Q: The target is an ArsR family transcriptional regulator from the Terrabacteria group.

Target sequence: MIKASSKTLPKALPKAPLSNASSSSALSRSRARDVCQVQCFNQALVTQVSEAMPEEELLASAQVLFSALADRSRLKILLALSNERELCVCDVASLLNVKIAAASHHLRKLRDLKILKHRSDGKLAYYFLADERIVDVLSHALQQLSE

Starting minibinder: DFEEWVFGNPSLTAEERKDAILIYLSALFKEPGLSEDQRDAAFDLYMDVMELLEEYEDNGGTDDAGFRRDAQAAFRAFKRRFNQ

The two are predicted to dock like this:
Amino acid sequence: MIKASSKTLPKALPKAPLSNASSSSALSRSRARDVCQVQCFNQALVTQVSEAMPEEELLASAQVLFSALADRSRLKILLALSNERELCVCDVASLLNVKIAAASHHLRKLRDLKILKHRSDGKLAYYFLADERIVDVLSHALQQLSE
Amino acid sequence: DFEEWVFGNPSLTAEERKDAILIYLSALFKEPGLSEDQRDAAFDLYMDVMELLEEYEDNGGTDDAGFRRDAQAAFRAFKRRFNQ
């Protein structure tokens, strides 16, 4: 996880060791405003959340996953493959009412993202979900939206 | 040599070339120990051939020379990827 680096902020350096001035200057509104009166809006909470934040690599992987799901054809493919179904490229083309090239494009993208796997039975190549739990994510979202 | 047989014979139709490539892939998919990259290369060749056949049929089902050329290019790309 990348630390929340706000070092790029052109902040006035907080090392103002004017111990005599800082104590008496604490009544200064401009100094109080420059030094957030709460150091951070809720520093304990922000620290807790920051320490629990997933690593950037995991967040980047989640971003890729949701970008792959942001397509109606790919959503249909994933729902059609639910319940341990397997479909060949011709089945997918027929389901989507598109040409084989268009179905192939979606299937290769989903395979390269590790969302789908494939196998052969000697005559045809079939696709299936690498992890059925992706359908649980979709089903939850669809249920929420329908309510 | 499979490539010479399937692509060096000018008298094969697109359907016959497609069938030959699918038989080759069927045998290849039975090989134990293929890496994920090798499996992906083989499935990509399968899908490339299916796309080329659709294009061939969409264009009237007569351009056997075009299919041969494009399928051979796909096969060569597959071989390069499959052999690392």

A: All structures and binding changes here are computational predictions, not laboratory measurements.

Q: Does predicted binding go up, go down or stay flat with M47L?

A: Up, by a lot. In the binder's third helix, Met47 touches the target's Val89, Ser104, Arg108 and Tyr127, while Leu47 touches only Val89 and Arg108. Contacts alone don't explain the gain, though a less flexible hydrophobic side chain may settle there more easily. This variant becomes the parent.

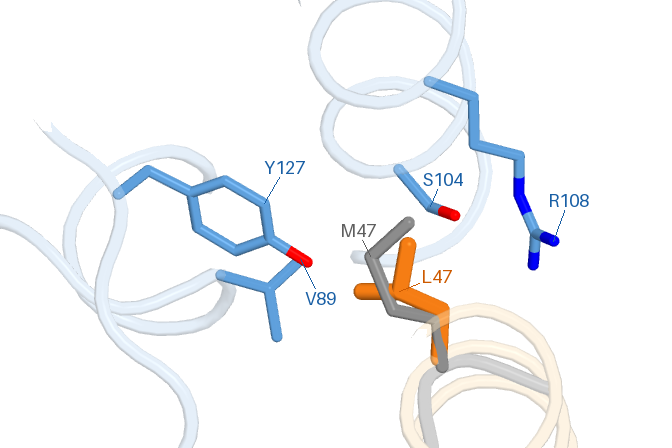
M47L beside target Val89, Ser104, Arg108 and Tyr127, with the old side chain gray, the new one orange and target residues blue. Throughout, dashed lines are the polar contacts of just the one model drawn; the discussion ignores those that don't recur across predictions.

Q: What do F29E and Y46M together do to predicted affinity?

A: They lower it. In the binder's second helix, Glu29 hydrogen-bonds to target Ser120, where Phe29 simply rests against it. In the third, Met46 keeps Tyr46's contact with target Ala125 but gives up Leu124 and a hydrogen bond to the Ala125 backbone. That looser hold may be the cost. The parent stays.

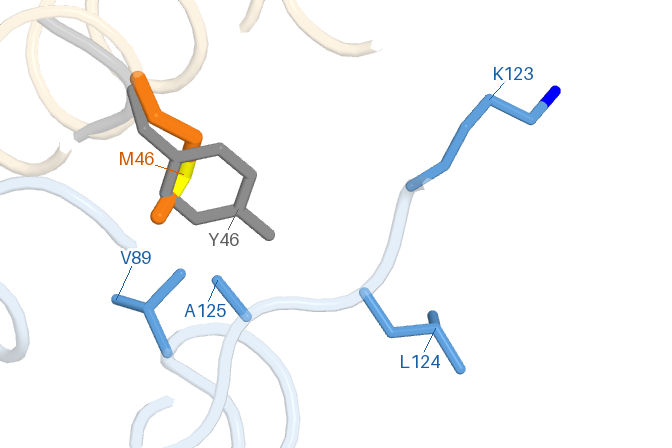
Y46M near target Leu124 and Ala125.

Q: Should L22E with D44W count as a predicted downgrade?

A: Yes, a large one. Binder Asp44 forms salt bridges with the target's Arg108 and Arg111, whereas neutral Trp44 only leans on Arg108. Binder Leu22 lies against target Lys123, which Glu22 hardly reaches. Either loss could matter, and neither replacement is kept.

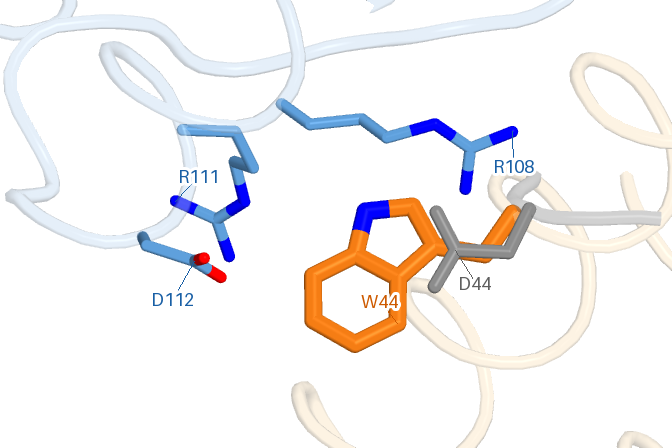
D44W near target Arg108, Arg111 and Asp112.

Q: In the predictions, is F29D with L47M beneficial, detrimental or neutral?

A: Detrimental. Binder Asp29 still touches target Ser120. Restored Met47 adds the target's Ser104, Leu107 and Tyr127 to leucine's contacts, yet the parent remains ahead. This fits the earlier preference for leucine, although Asp29 may contribute.

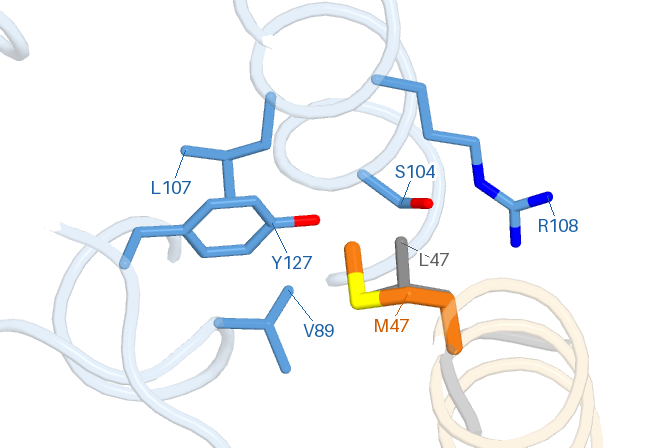
L47M among target Val89, Ser104, Leu107, Arg108 and Tyr127.

Q: Do S26M and L47V tighten or loosen the modelled complex?

A: They loosen it greatly. Binder Ser26 hydrogen-bonds to the backbone of Gly122 in a target loop; methionine touches that loop but has no hydroxyl to offer. Val47, shorter than leucine, loses target Val89, and the binder's Leu22 and Ile23 slip off target Lys123. Both replacements are dropped.

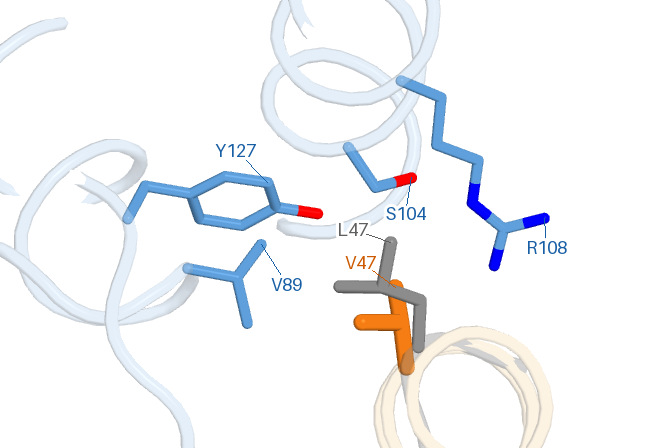
L47V near target Val89 and Arg108.

Q: How is the variant with D44E and D58P expected to bind, compared with the parent?

A: Much more weakly. Binder Glu44 keeps its charge but pairs only with target Arg108, losing Arg111, so aspartate's shorter reach may suit these arginines. Pro58 loses the binder's salt bridge to target Lys99 and could also disturb the third helix. The parent stands.

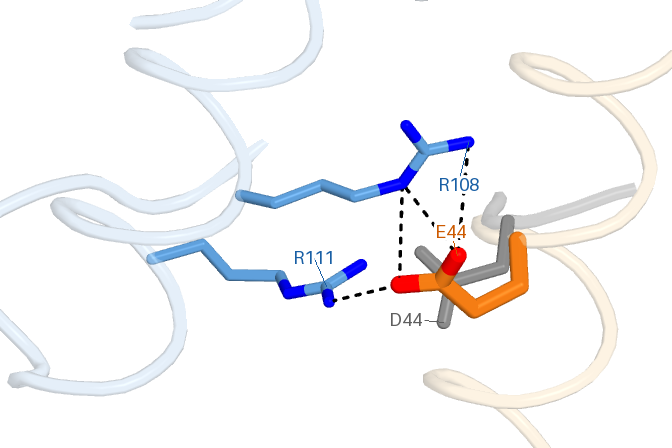
D44E beside target Arg108 and Arg111.

Q: Which way does predicted binding move with F29Y and M50R?

A: Sharply down, and the variant cannot be placed reliably on the target. In the parent, binder Phe29 meets target Ser120 and binder Met50 meets target Val89. A charged arginine beside that hydrophobic valine is a plausible cause, but Tyr29 cannot be cleared. Neither carries forward.

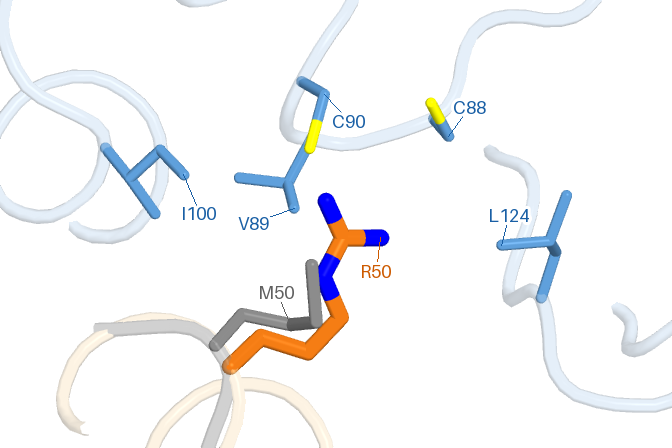
M50R near target Val89 and Ile100, with the variant laid onto the earlier design's pose.

Q: What happens to predicted affinity with E51A and L53Y?

A: It rises. Binder Ala51 stays against the target's helical Ile100 and Ala101 while shedding glutamate's hydrogen bond to Ser104 and salt bridge to Arg108, so those appear dispensable. Binder position 53 has no lasting target contact as either leucine or tyrosine. The contacts don't settle which replacement helps, and both enter the parent.

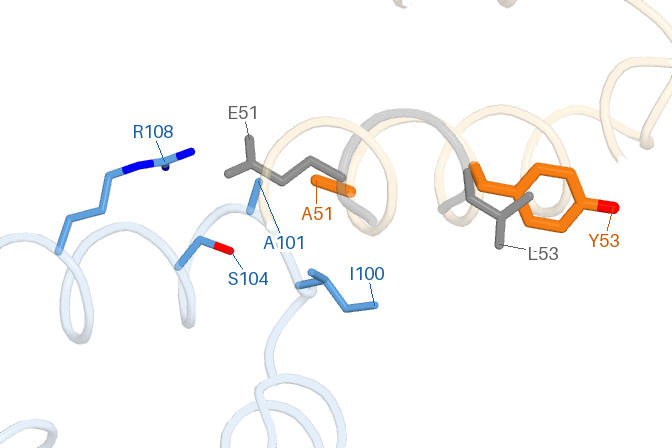
E51A and L53Y, shown with target Ile100, Ala101, Ser104 and Arg108.

Q: On this parent, are F29E and Y46M a predicted downgrade?

A: No, an upgrade this time. Binder Met46 still lacks tyrosine's hydrogen bond but now touches both Leu124 and Ala125 of the target. Binder Glu29 hydrogen-bonds to the side chain and backbone of target Ser120, which also gains bonds from binder Ser26 and Lys30. The same pair evidently depends on its background, perhaps through a shift in seating. Both are kept.

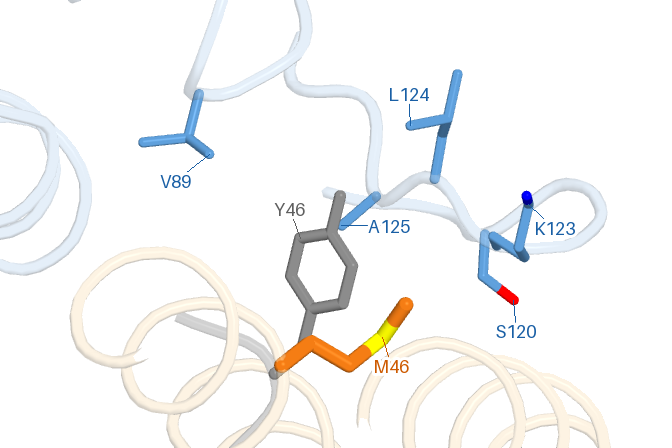
Y46M near target Ser120, Leu124 and Ala125.

Q: Which label fits the prediction for F43Y with L47Q: beneficial, detrimental or neutral?

A: Strongly detrimental, with no trustworthy bound arrangement. In the parent, binder Phe43 covers the target's strand residues His118, Arg119, Ser120 and Ala125, while binder Leu47 now reaches the target's Val89, Ser104, Arg108 and Tyr127. Both replacements bring polar groups into this core, where they may lack partners. The parent stays.

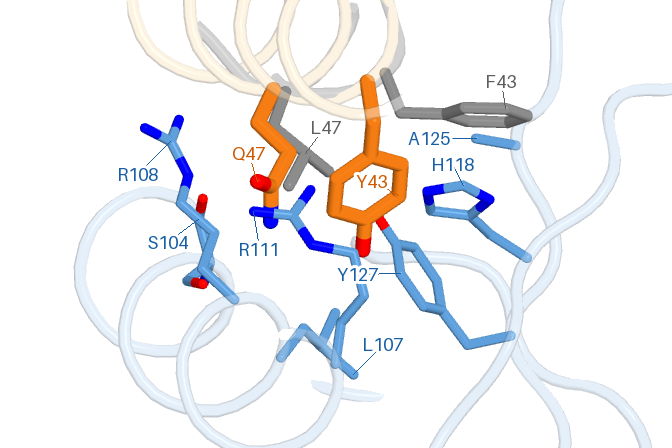
L47Q and F43Y near target Arg108, His118, Ala125 and Tyr127, with the variant laid onto the earlier design's pose.

Q: Is the modelled complex tighter or looser with D19Q and E36D?

A: Far looser. Binder Asp19 forms a salt bridge with target Lys123; neutral Gln19 loses touch, and binder Leu22 and Ile23 leave that lysine too. Binder Glu36 only grazes target Lys114, and Asp36 holds nothing steadily. The lost salt bridge seems the likelier cause, though it isn't isolated. Both are discarded.

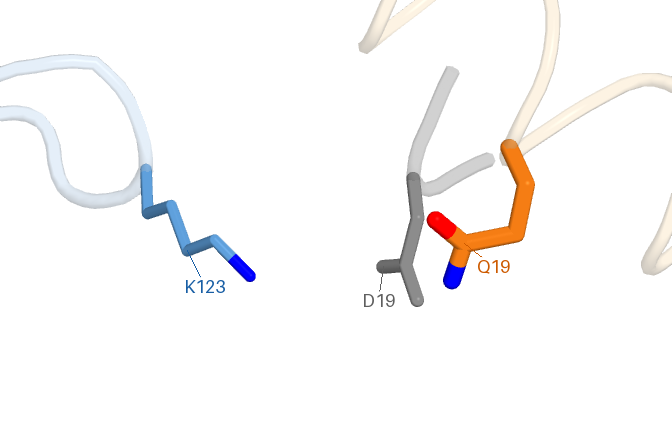
D19Q beside target Lys123.

Q: How does the A51Q variant's predicted binding compare with the parent's?

A: It is about the same. Binder Gln51 keeps alanine's contact with target Ala101 but not Ile100. The position apparently has room for a longer, neutral side chain without profiting from it. Ala51 stays.

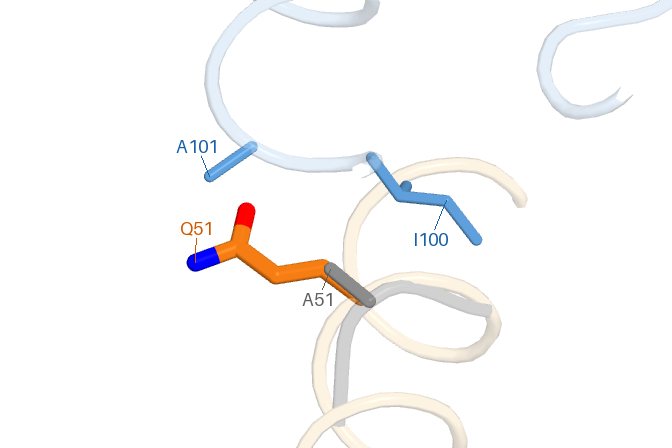
A51Q beside target Ile100 and Ala101.

Q: Is predicted binding up, down or flat with E29V?

A: Essentially flat. Binder Val29 just brushes target Ser120, giving up glutamate's hydrogen bonds, and binder Lys30 loses its bond to that serine's backbone. These bonds therefore seem to add little, which cautions against crediting them for the earlier gain. Glu29 remains.

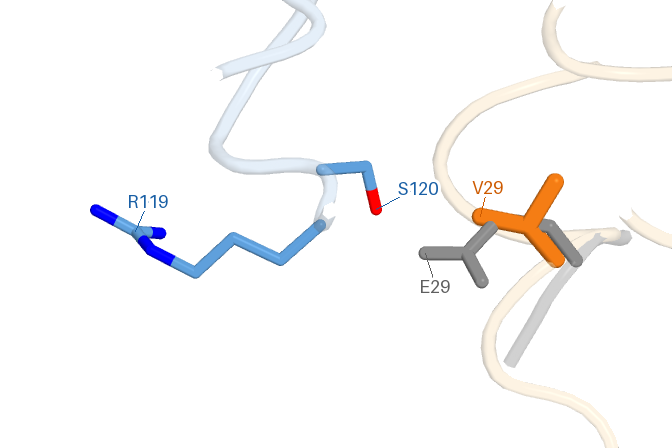
E29V near target Arg119 and Ser120.

Q: What do D40S and E54R do to computed affinity?

A: They lower it steeply, leaving the binding geometry uncertain. In the parent, binder Asp40 pairs with target Arg111 and hydrogen-bonds to His118. Binder Glu54 lies against target Lys99 and bonds to the Ile100 backbone. Removing both acids and setting arginine near a lysine probably spoils the charge match. Neither is adopted.

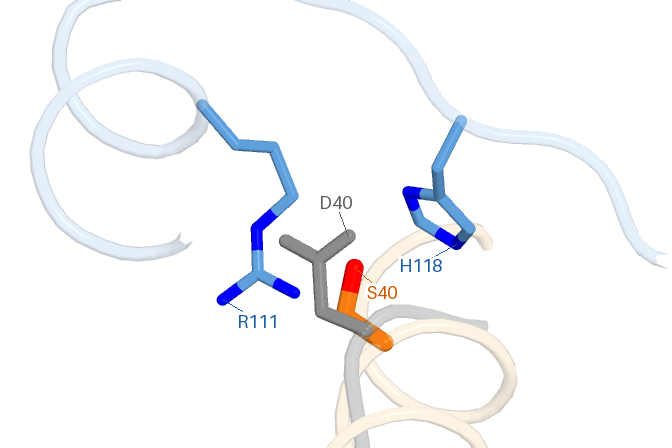
D40S near target Arg111 and His118.

Q: Would L47R with M50R be a predicted step down from the parent?

A: Yes, a long one, with no dependable complex to inspect. The parent's Leu47 and Met50 share target Val89, and Met50 also reaches target Ile100. Arginines would put positive charge on this hydrophobic patch and near target Arg108, a likely mismatch. The parent is retained.

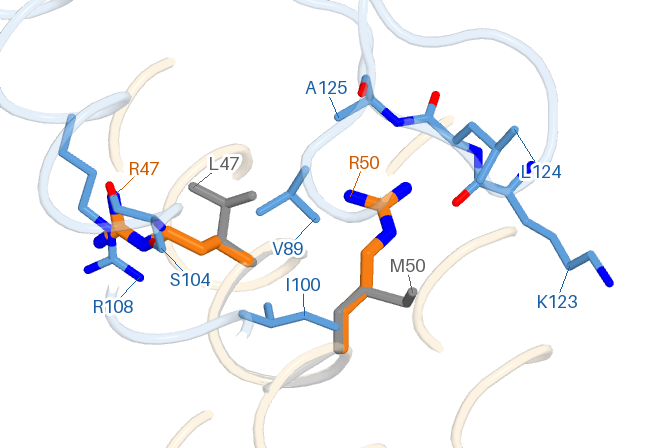
L47R and M50R near target Val89, Ile100 and Arg108, with the variant laid onto the earlier design's pose.

Q: Is D44E with L47R predicted to be beneficial, detrimental or neutral?

A: Severely detrimental, and again the placement is unreliable. Binder Glu44 replaces the aspartate that bridges target Arg108 and Arg111, while binder Arg47 replaces the leucine lying against Val89 and Arg108. Each has appeared in another poor variant, but never alone, so their shares are unknown. Both are left out.

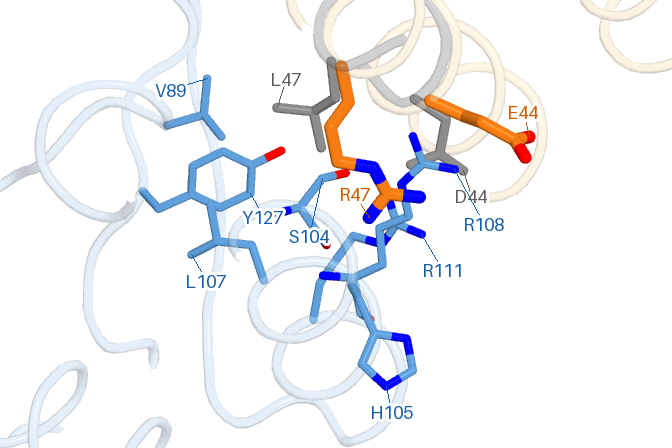
L47R and D44E near target Val89, Arg108 and Arg111, with the variant laid onto the earlier design's pose.

Q: Do L22I and M50L tighten or loosen the computed complex?

A: They loosen it. Binder Ile22 touches target Lys123 as leucine does. Binder Leu50 keeps target Ile100 but loses Val89, and binder Met46 comes away from target Ala125. Methionine's length may be what spans the patch, although Ile22 could also cost something. The parent holds.

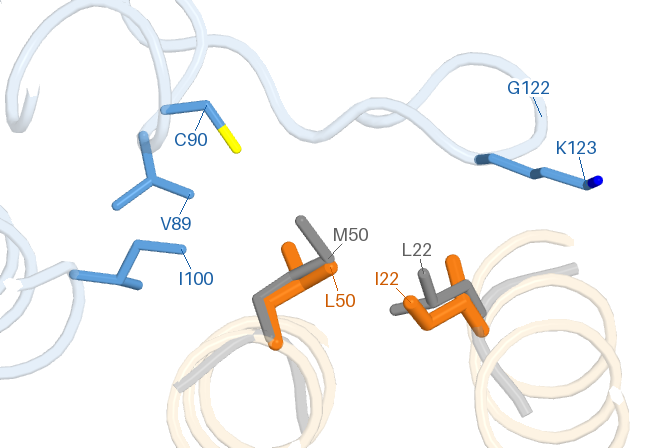
M50L and L22I, shown with target Val89, Ile100 and Lys123.

Q: How is the variant with K18R and E54Q expected to bind, relative to the parent?

A: About equally well. Binder Gln54 preserves glutamate's contacts with target Lys99 and Ile100, including the backbone hydrogen bond, and binder Glu55 picks up a salt bridge to Lys99. Binder Arg18 approaches the like-charged target Lys123, where Lys18 makes no regular contact. Small effects may cancel, and the parent stays.

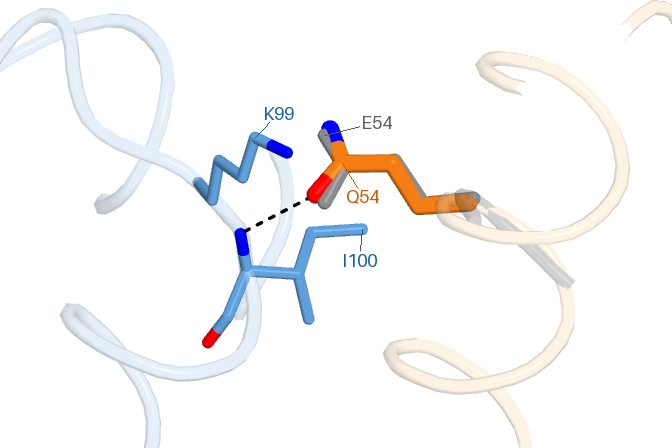
E54Q beside target Lys99 and Ile100.

Q: Which design comes out best overall?

A: The one carrying F29E, Y46M, M47L, E51A and L53Y. It is predicted to bind far better than the start, with a confidently modelled interface.

Final sequence: DFEEWVFGNPSLTAEERKDAILIYLSALEKEPGLSEDQRDAAFDLMLDVMALYEEYEDNGGTDDAGFRRDAQAAFRAFKRRFNQ

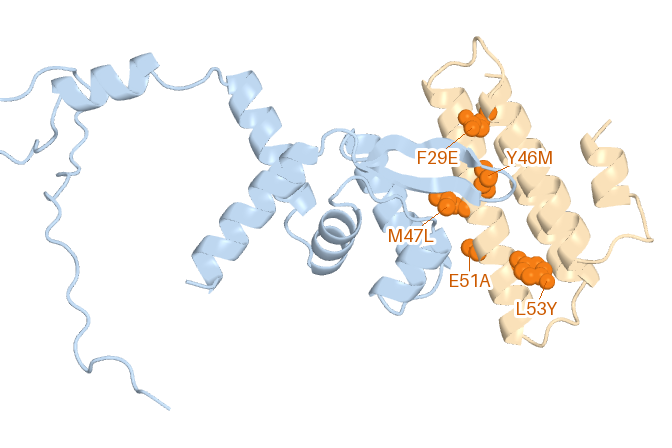
The whole final complex, with the target pale blue, the binder pale orange and side chains that differ from the start as orange spheres.

Q: What does this target want from a binder?

A: The predictions favor a hydrophobic core on the binder's third helix, flanked by acids. Leu47 against target Val89 and Arg108 is the clearest preference, since it beats methionine in a direct comparison. Around it, the best design sets Phe43 and Met46 on the target's strands and Met50 across target Val89 and Ile100.

The target's positive residues appear to want short acidic partners: binder Asp40 for Arg111, Asp44 for Arg108 and Arg111, Asp58 for Lys99 and Asp19 for Lys123. On the binder's second helix, Leu22 and Ile23 also hold target Lys123, and small, polar Ser26 bonds to target Ser120 and Gly122. These preferences are less certain because they rest on paired replacements or on contacts alone.

Binder position 29 accepts glutamate or valine, position 51 alanine or glutamine, and position 54 seemingly glutamate or glutamine. The predictions argue against putting charged or polar groups into the core, shortening the side chains at binder positions 47 and 50, lengthening Asp44, or removing the aspartates that face the target's arginines and lysines.